The site on this DUF4296 domain-containing protein from Spirosoma poses a problem of mixed chemistry. Its helices display tyrosines and aliphatic side chains among glutamates, lysines and an arginine, so a binder has to cover nonpolar surface without burying a charge that has no partner. The binder here is an antibody Fv. Everything said below about its structures and binding comes from computational prediction, with nothing measured.

Target sequence: MLLSGWLVAACTAPENKPPEHLLTQDQMASILIDVHLAEAKISRINLHSTDSANIVYKHLEGAIFKKNGVDTATYRKSYIFYSSHPADMEAIYKRVTEELKKKVDAHSPKTS

Starting Fv: VH: EVQLVESGGGLVQPGGSLRLSCAASGYLFTLYPLNWVRQAPGKGLEWMGWIIPKFGYAIYADSVKGRFTFSLDTSKSTAYLQMNSLRAEDTAVYYCARQGPFGGFDYWGQGTLVTVSS VL: DIQMTQSPSSLSASVGDRVTITCKASQNIKKFLAWYQQKPGKAPKALIYSASKLQSGVPYRFSGSGSGTDFTLTISSLQPEDFATYYCQQYYSAPLTFGQGTKVEIK

In silico complex, binder last:
Amino acid sequence: MLLSGWLVAACTAPENKPPEHLLTQDQMASILIDVHLAEAKISRINLHSTDSANIVYKHLEGAIFKKNGVDTATYRKSYIFYSSHPADMEAIYKRVTEELKKKVDAHSPKTS
Amino acid sequence: EVQLVESGGGLVQPGGSLRLSCAASGYLFTLYPLNWVRQAPGKGLEWMGWIIPKFGYAIYADSVKGRFTFSLDTSKSTAYLQMNSLRAEDTAVYYCARQGPFGGFDYWGQGTLVTVSS
Amino acid sequence: DIQMTQSPSSLSASVGDRVTITCKASQNIKKFLAWYQQKPGKAPKALIYSASKLQSGVPYRFSGSGSGTDFTLTISSLQPEDFATYYCQQYYSAPLTFGQGTKVEIK
């Protein structure tokens, strides 16, 4: 019981008002690039369980937030806001996808 | 390798309660929003709401607000749907579905049937 | 709330036919529209996101087009495995809503 990650979802309305320190689209993209790079690293590691992968990711996430100079509360508010605004999130993920593709191409040069 | 598996469906009387599970595997559970969708027999799809697993932030459709609650156990990569005060019109197959990075639901579970009948 | 209206509700077509299904939104949803395929007794399967982007592993005979309020799913040459019900779905704003479905039957 004490070791479970139980979360009880609050009954809330969609976020319509930007939070006070809303991360910019570029800041969100930089964080999400690092998040998805961490996801890719974990998928390449032969972990024995889904629980182990989650623990490793949580550790990597701490480093990602520190690198990007963001606290969890600011990221939470910004992520929820952008998740409710698909045009903004599409713009963010367009950049994320472009940067991830560049990093994959840099490590796997084209043969032709 | 992304898989979502619903469980916990069954027969329940009107006014009863039931808890459904959605077990996720093959991806980092907290990175993607999760949606609940139901389909009454012979009918179309009805969105019931979504939850952001990392933060437990949820939005509910009006048809289920107040009666249904989303919850999570992130250590098990599992989402739960608590259904209370069940009615005959809640009879449906219940799906969980992952929201992809560009929107849309890129992976769905197989569904679990809930029948609300005397 | 954004209402999604599909037409036709059902259709019969022969293998090799070009099939067109339309979806109309009650408000401008830009390109935030997805298409799903559902075979009897099975879960829906993602076909199209962002109105026109093919999901990974989906055959090229499927295509989507449109923006704003009017959207189209096209199957360029119907195959026997395409017998299914097709749903459009907007994800522009909550509540997320689906069209009522279009059942495609093989003649």

Binder residues carry H: for the heavy chain or L: for the light chain, and residues without a prefix belong to the target. Numbering is sequential along each chain and follows no antibody scheme. Each mutant is compared with the template, the best design so far.

In the starting model, CDR-H1 lies against the target's Val35, Glu39 and Tyr57. CDR-H2 covers the helix from Tyr75 to Ser83 and forms a salt bridge with Glu61. CDR-H3 meets Tyr93 and Thr97, while CDR-L1 rests on Pro86, Ala87 and Glu90.

The first mutant combines H:Phe55 to Leu, H:Gly56 to Tyr, H:Pro101 to Ser and L:Lys30 to Ile, and it is predicted to bind far more weakly than the template. In the template, H:Phe55 lies against Tyr75, Arg76 and Tyr79, and H:Pro101 against Tyr93, while the other two positions make no lasting contact. The mutant cannot be placed reliably on the target, so its contacts are unknown. Losing the aromatic ring is a plausible cause, but any of the four substitutions could contribute.

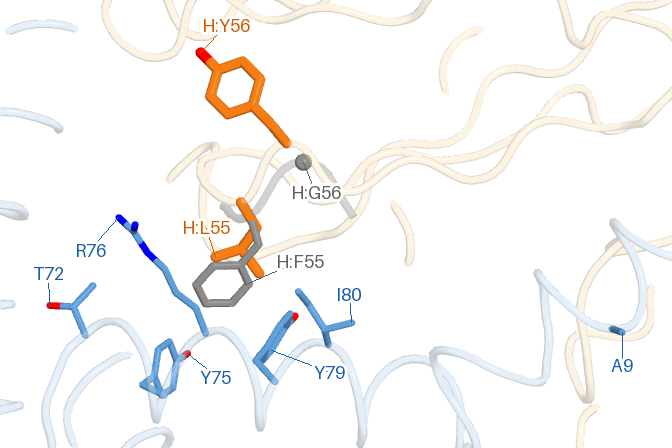
H:Phe55 to Leu and H:Gly56 to Tyr beside Tyr75, Arg76, Tyr79 and Ile80, with old side chains in gray, new ones in orange and target residues in blue. Each close-up shows one of several predicted models, with close polar atoms joined by dashes; some don't hold up in repeat predictions, and the text doesn't count them.

H:Phe55 to Leu is next evaluated with H:Ala58 to Pro, H:Ile59 to Val and L:Tyr91 to Phe, and the predicted effect is strongly unfavorable. H:Ala58 and H:Ile59 have no stable target partner in the template, and L:Tyr91 only grazes Pro86. Again no dependable binding mode emerges. Suspicion falls on the shared leucine, although a new proline could also distort CDR-H2.

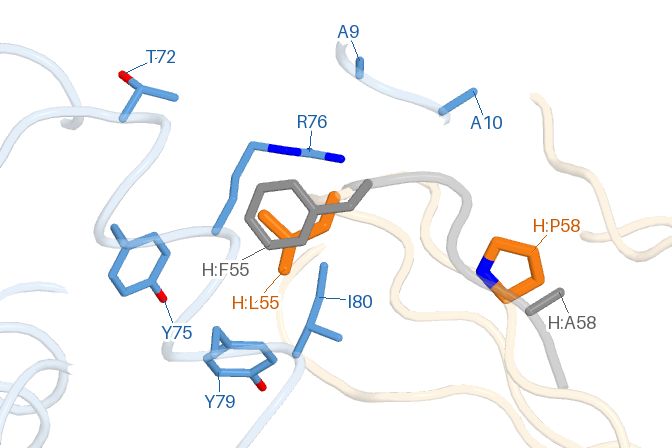
H:Phe55 to Leu and H:Ala58 to Pro near the target's Tyr75, Arg76, Tyr79 and Ile80.

For H:Tyr57 to Asp alone, the computed call is worse binding. The tyrosine rests on Ile80. The aspartate keeps that contact and adds a salt bridge to Arg76, while framework H:Ser77 gains contact with Thr50. An exposed ion pair may not repay the cost of desolvation and the loss of a broad ring, at least in this background. The starting design remains the template.

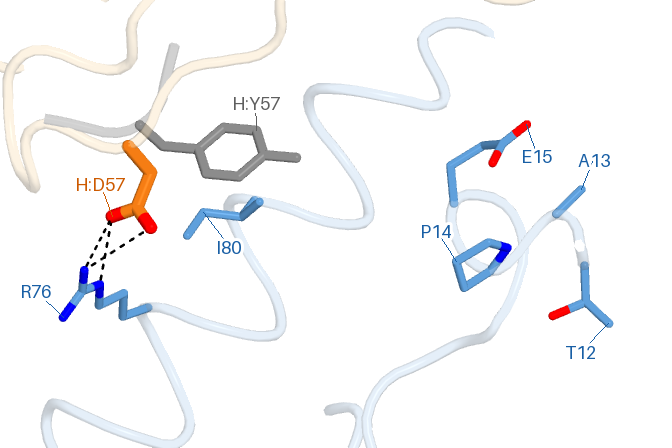
H:Tyr57 to Asp with the target's Arg76, Ile80 and Thr12 through Glu15.

A mutant carrying H:Ile52 to Phe, H:Phe55 to Ser, H:Tyr57 to Ala and H:Phe102 to Leu is expected to show much weaker binding than the template. The three original CDR-H2 residues together cover Tyr75, Arg76, Tyr79 and Ile80, and H:Phe102 covers Tyr93 and Thr97. Modelling finds no convincing complex for the mutant. Reshaping both nonpolar patches at once probably costs too much fit, though the individual effects cannot be separated.

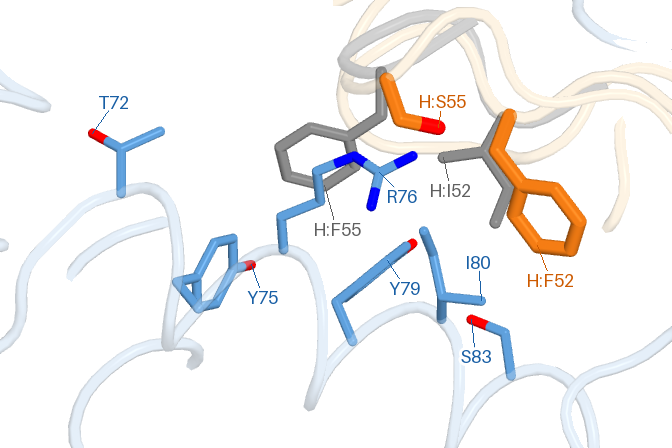
H:Phe55 to Ser and H:Ile52 to Phe, overlaid on the template's pose, beside Tyr75, Arg76, Tyr79, Ile80 and Ser83.

Introduced into the template, L:Phe32 to Pro is a neutral change for predicted binding. The phenylalanine spans Pro86, Ala87 and Glu90, whereas proline reaches only Ala87. A new hydrogen bond from L:Ser50 to Glu90 may offset the lost surface. This ring appears dispensable, but the substitution is not kept.

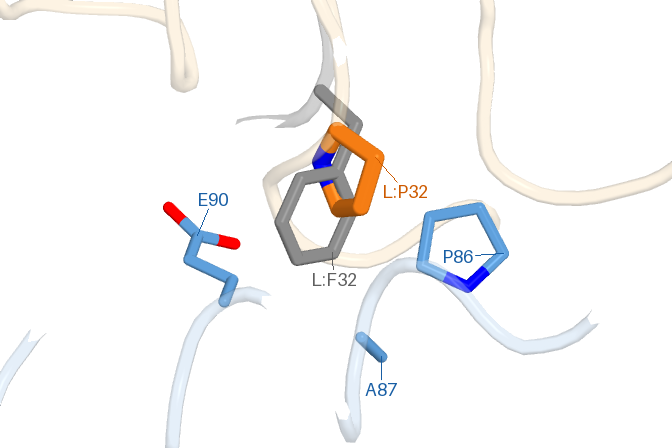
L:Phe32 to Pro facing the target's Pro86, Ala87 and Glu90.

H:Ile59 to Lys is predicted to be neutral for binding. The isoleucine has no consistent contact, and the lysine reaches Glu15 to form a salt bridge. That glutamate lies outside the helical site, toward the target's N-terminus, where a solvated ion pair may be worth little. The template is unchanged.

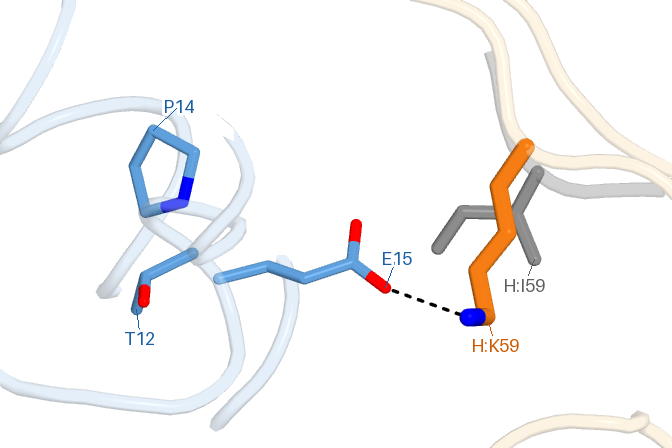
H:Ile59 to Lys near the target's Thr12, Pro14 and Glu15.

Set against the template, the H:Phe55 to Asp mutant binds far more weakly in the prediction. With the ring gone from Tyr75, Arg76 and Tyr79, the Fv has no well-defined position on the target. This single substitution isolates the position. Although Arg76 offers a positive charge nearby, the patch seems to need a large nonpolar face against its tyrosines and the arginine's hydrocarbon stem.

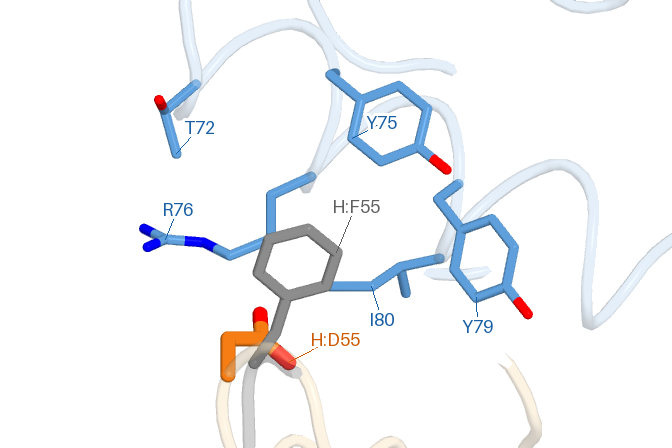
H:Phe55 to Asp among the target's Thr72, Tyr75, Arg76, Tyr79 and Ile80.

H:Leu28 to Ile is evaluated on its own, and the prediction is favorable. Leucine contacts the target's Glu39, Ala53 and Tyr57. Isoleucine keeps Ala53 and Tyr57 and exchanges Glu39 for Ile42. Branching closer to the backbone seems to fit the same nonpolar volume against a more hydrophobic partner. This mutant becomes the template.

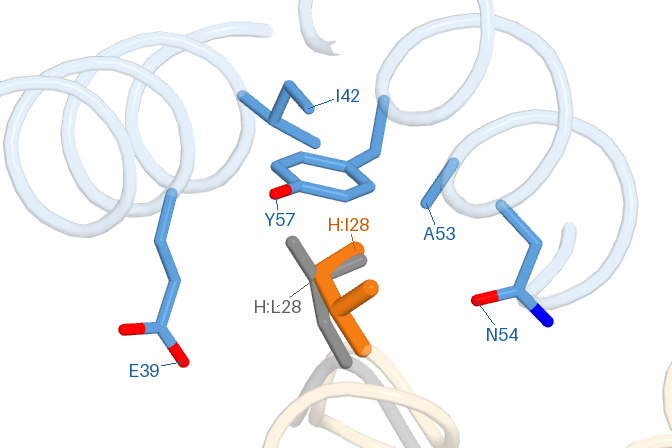
H:Leu28 to Ile beside the target's Glu39, Ile42, Ala53, Asn54 and Tyr57.

For H:Pro101 to Asp with L:Tyr91 to Trp, the computed call is much worse binding. In the template the proline sits against Tyr93 and the light-chain tyrosine just brushes Pro86, but the mutant yields no trustworthy complex. A carboxylate may be poorly solvated beside Tyr93, or the larger tryptophan may crowd the neighboring loops. Neither substitution is retained.

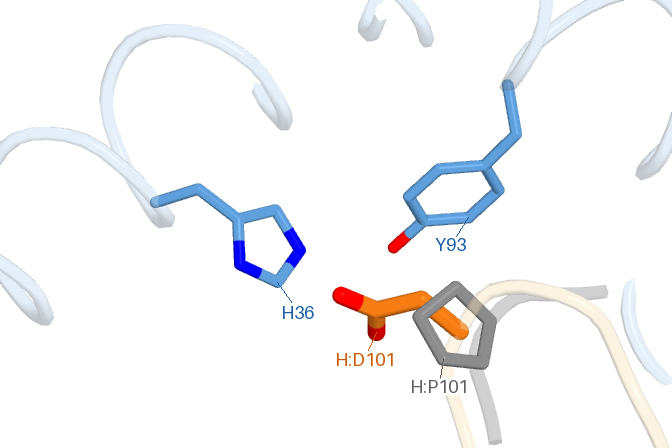
H:Pro101 to Asp near the target's His36 and Tyr93.

Combining H:Phe29 to Ser with H:Phe55 to Asp is expected to give far weaker binding than the template. H:Phe29 makes a backbone hydrogen bond to Asn54 in the template, and H:Phe55 occupies its patch around Tyr75. No reliable arrangement is found for the mutant. The aspartate already causes a large predicted loss alone, so this result says little about the serine.

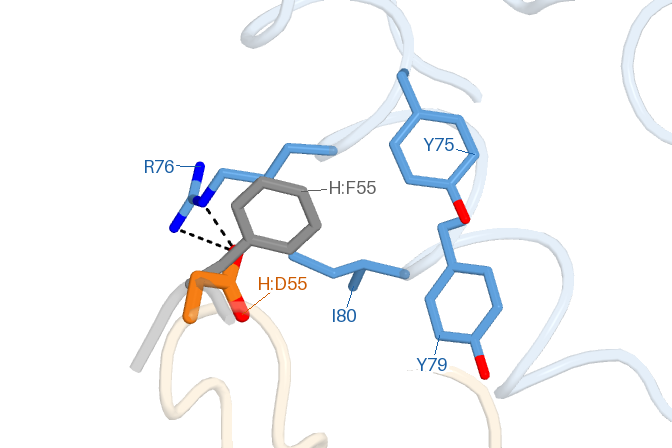
H:Phe55 to Asp with the target's Tyr75, Arg76, Tyr79 and Ile80.

Introduced together, H:Leu31 to Ser, H:Pro53 to Arg, H:Phe55 to Ile and H:Tyr57 to Thr are a large setback for predicted binding. H:Leu31 normally contacts the target's Val35, Glu39 and Tyr57, the two rings lie along the helix from Tyr75 to Ile80, and H:Pro53 has no regular partner. The mutant's placement is too uncertain to read contacts from. Shrinking side chains in both loops probably removes needed surface, and the template stays.

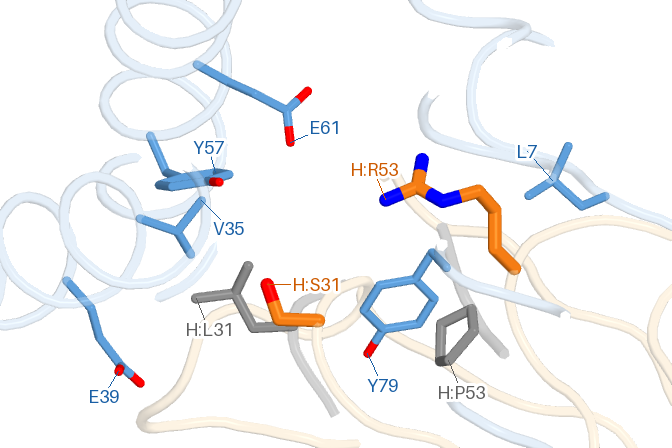
H:Leu31 to Ser and H:Pro53 to Arg, overlaid on the template's pose, with the target's Val35, Glu39, Tyr57, Glu61 and Tyr79.

Applied as a pair, H:Pro33 to Ile and H:Lys54 to Arg are predicted to benefit binding. The proline lightly touches Tyr79, and isoleucine extends that faint contact to Ser83. Arginine preserves the lysine's salt bridge to Glu61 and lies against that glutamate instead of Tyr75, though it comes close to the positive Lys58. Elsewhere, H:Ile28 loses Ala53, H:Tyr32 loses His36 and H:Trp50 loses Ser83. A closer fit to Glu61 may help, but these mixed contacts do not clearly explain the gain or assign it to either substitution. Both enter the template.

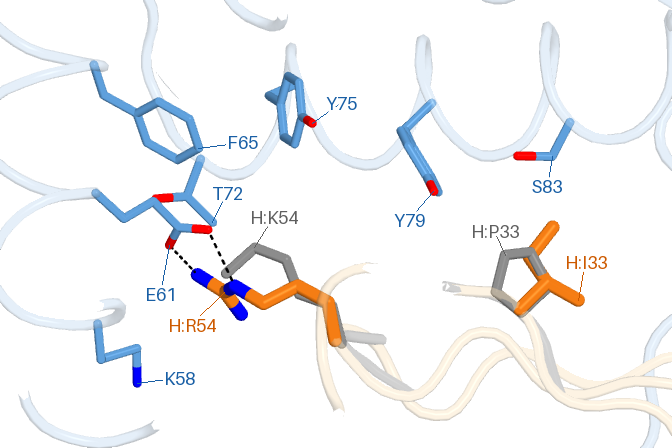
H:Lys54 to Arg and H:Pro33 to Ile near the target's Lys58, Glu61, Tyr75, Tyr79 and Ser83.

With H:Tyr57 to Asp and L:Ala94 to His, mutant and template are predicted to bind about equally. In this template H:Tyr57 contacts Thr12 and Ile80 and hydrogen bonds to the backbone of Ala13. Aspartate keeps Ile80 and trades the rest for the Arg76 salt bridge. The histidine skims Ser84, where alanine has no steady partner, and H:Ile33 settles against Tyr79. Gains and losses may cancel, and the pair is not adopted.

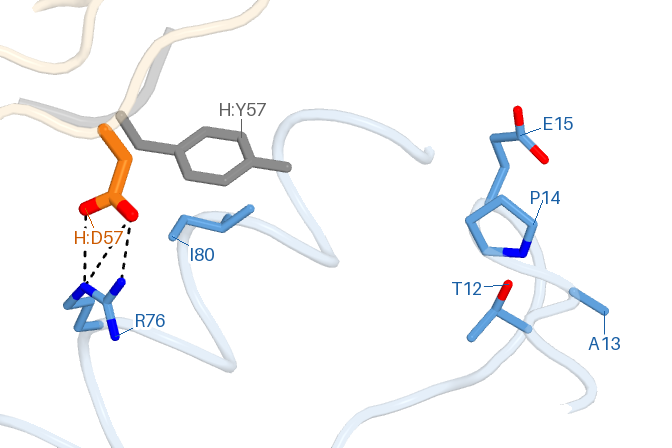
H:Tyr57 to Asp beside the target's Thr12, Ala13, Arg76 and Ile80.

H:Leu31 to Val is evaluated singly, and the predicted effect is neutral. Valine holds the target's Val35 and Tyr57 but no longer reaches Glu39, while H:Tyr32 regains His36 and H:Ile33 closes onto Tyr79. A smaller aliphatic group apparently suffices here. The template keeps leucine.

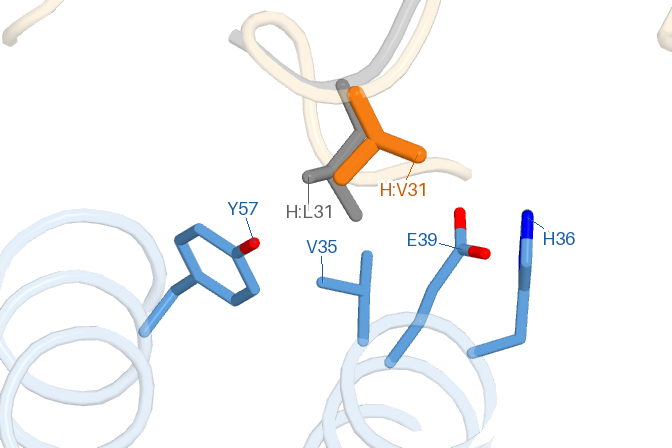
H:Leu31 to Val facing the target's Val35, His36, Glu39 and Tyr57.

For H:Thr30 to Ser, H:Tyr57 to Asp, H:Pro101 to Asn and L:Tyr92 to Asn together, the computed call is better binding. H:Thr30 only grazes the target's Tyr57, whereas H:Ser30 makes a backbone hydrogen bond to Asn54. H:Asp57 again gives up Thr12 and Ala13, pairs with Arg76 and keeps Ile80. H:Asn101 stays against Tyr93, so that contact does not require proline. L:Asn92 adds a faint touch of Ser84 to the existing one at Pro86, and Tyr79 gains H:Ile33 while losing H:Phe55.

The new hydrogen bond may contribute, but no substitution can be credited alone. The aspartate in particular has now appeared in worse, unchanged and better mutants, so its salt bridge is not a sufficient explanation. All four substitutions pass into the template.

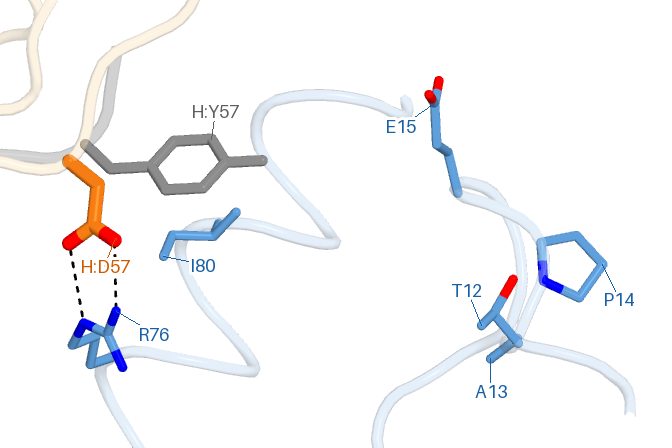
H:Tyr57 to Asp near the target's Thr12, Ala13, Pro14, Glu15, Arg76 and Ile80.

The mutant with H:Leu31 to Val and H:Arg54 to Ser is expected to bind on par with the template. Valine again drops Glu39 and keeps its other partners. Serine replaces the Glu61 salt bridge with a hydrogen bond, removes the positive charge near Lys58 and makes a backbone hydrogen bond to that lysine. CDR-H1 gains contacts with the target's Ala53, Asn54 and Tyr57, while H:Ser77 loses its hydrogen bond to Asn54. Relief of repulsion may help balance the lost ion pair. Neither substitution is carried forward.

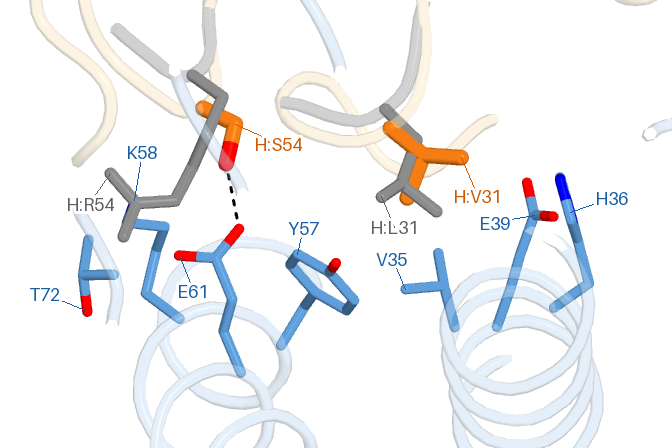
H:Leu31 to Val and H:Arg54 to Ser with the target's Val35, Glu39, Tyr57, Lys58 and Glu61.

The best design overall carries H:Leu28 to Ile, H:Thr30 to Ser, H:Pro33 to Ile, H:Lys54 to Arg, H:Tyr57 to Asp, H:Pro101 to Asn and L:Tyr92 to Asn. It is predicted to bind far better than the starting Fv, and its interface is modelled with confidence.

Final Fv: VH: EVQLVESGGGLVQPGGSLRLSCAASGYIFSLYILNWVRQAPGKGLEWMGWIIPRFGDAIYADSVKGRFTFSLDTSKSTAYLQMNSLRAEDTAVYYCARQGNFGGFDYWGQGTLVTVSS VL: DIQMTQSPSSLSASVGDRVTITCKASQNIKKFLAWYQQKPGKAPKALIYSASKLQSGVPYRFSGSGSGTDFTLTISSLQPEDFATYYCQQYNSAPLTFGQGTKVEIK

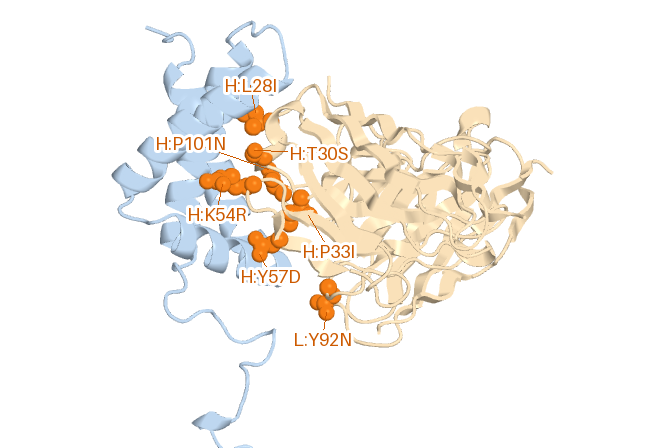
The whole final complex, with the target in pale blue, the binder in pale orange and side chains that differ from the start as orange spheres.

The predictions favor a binder that covers this target's nonpolar patches mainly with its heavy chain. The clearest preference is for phenylalanine at H:55, against Tyr75 and Arg76. Every mutant that replaces it fares far worse, although only aspartate is tested alone. In CDR-H1, aliphatic side chains suit the surface around the target's Val35, Ile42 and Tyr57, with isoleucine preferred to leucine at H:28 and either leucine or valine accepted at H:31. H:Ile33 and H:Ile52 cover Tyr79, and H:Phe102 lies along the helix from Glu90 to Thr97, though their separate contributions are untested.

Polar positions appear more adaptable. The favored design offers hydrogen bonds to Asn54 and Glu39, pairs L:Lys31 with Glu90, and gives Glu61 a partner at H:54, where arginine or serine can serve. Aspartate at H:57 is acceptable in some backgrounds, neutral asparagine fits against Tyr93 at H:101, and L:32 can do without its ring. The predictions argue against placing a carboxylate at H:55, stripping several nonpolar contacts at once, or combining aspartate at H:101 with tryptophan at L:91. They also give no reason to expect that an added salt bridge will by itself strengthen binding.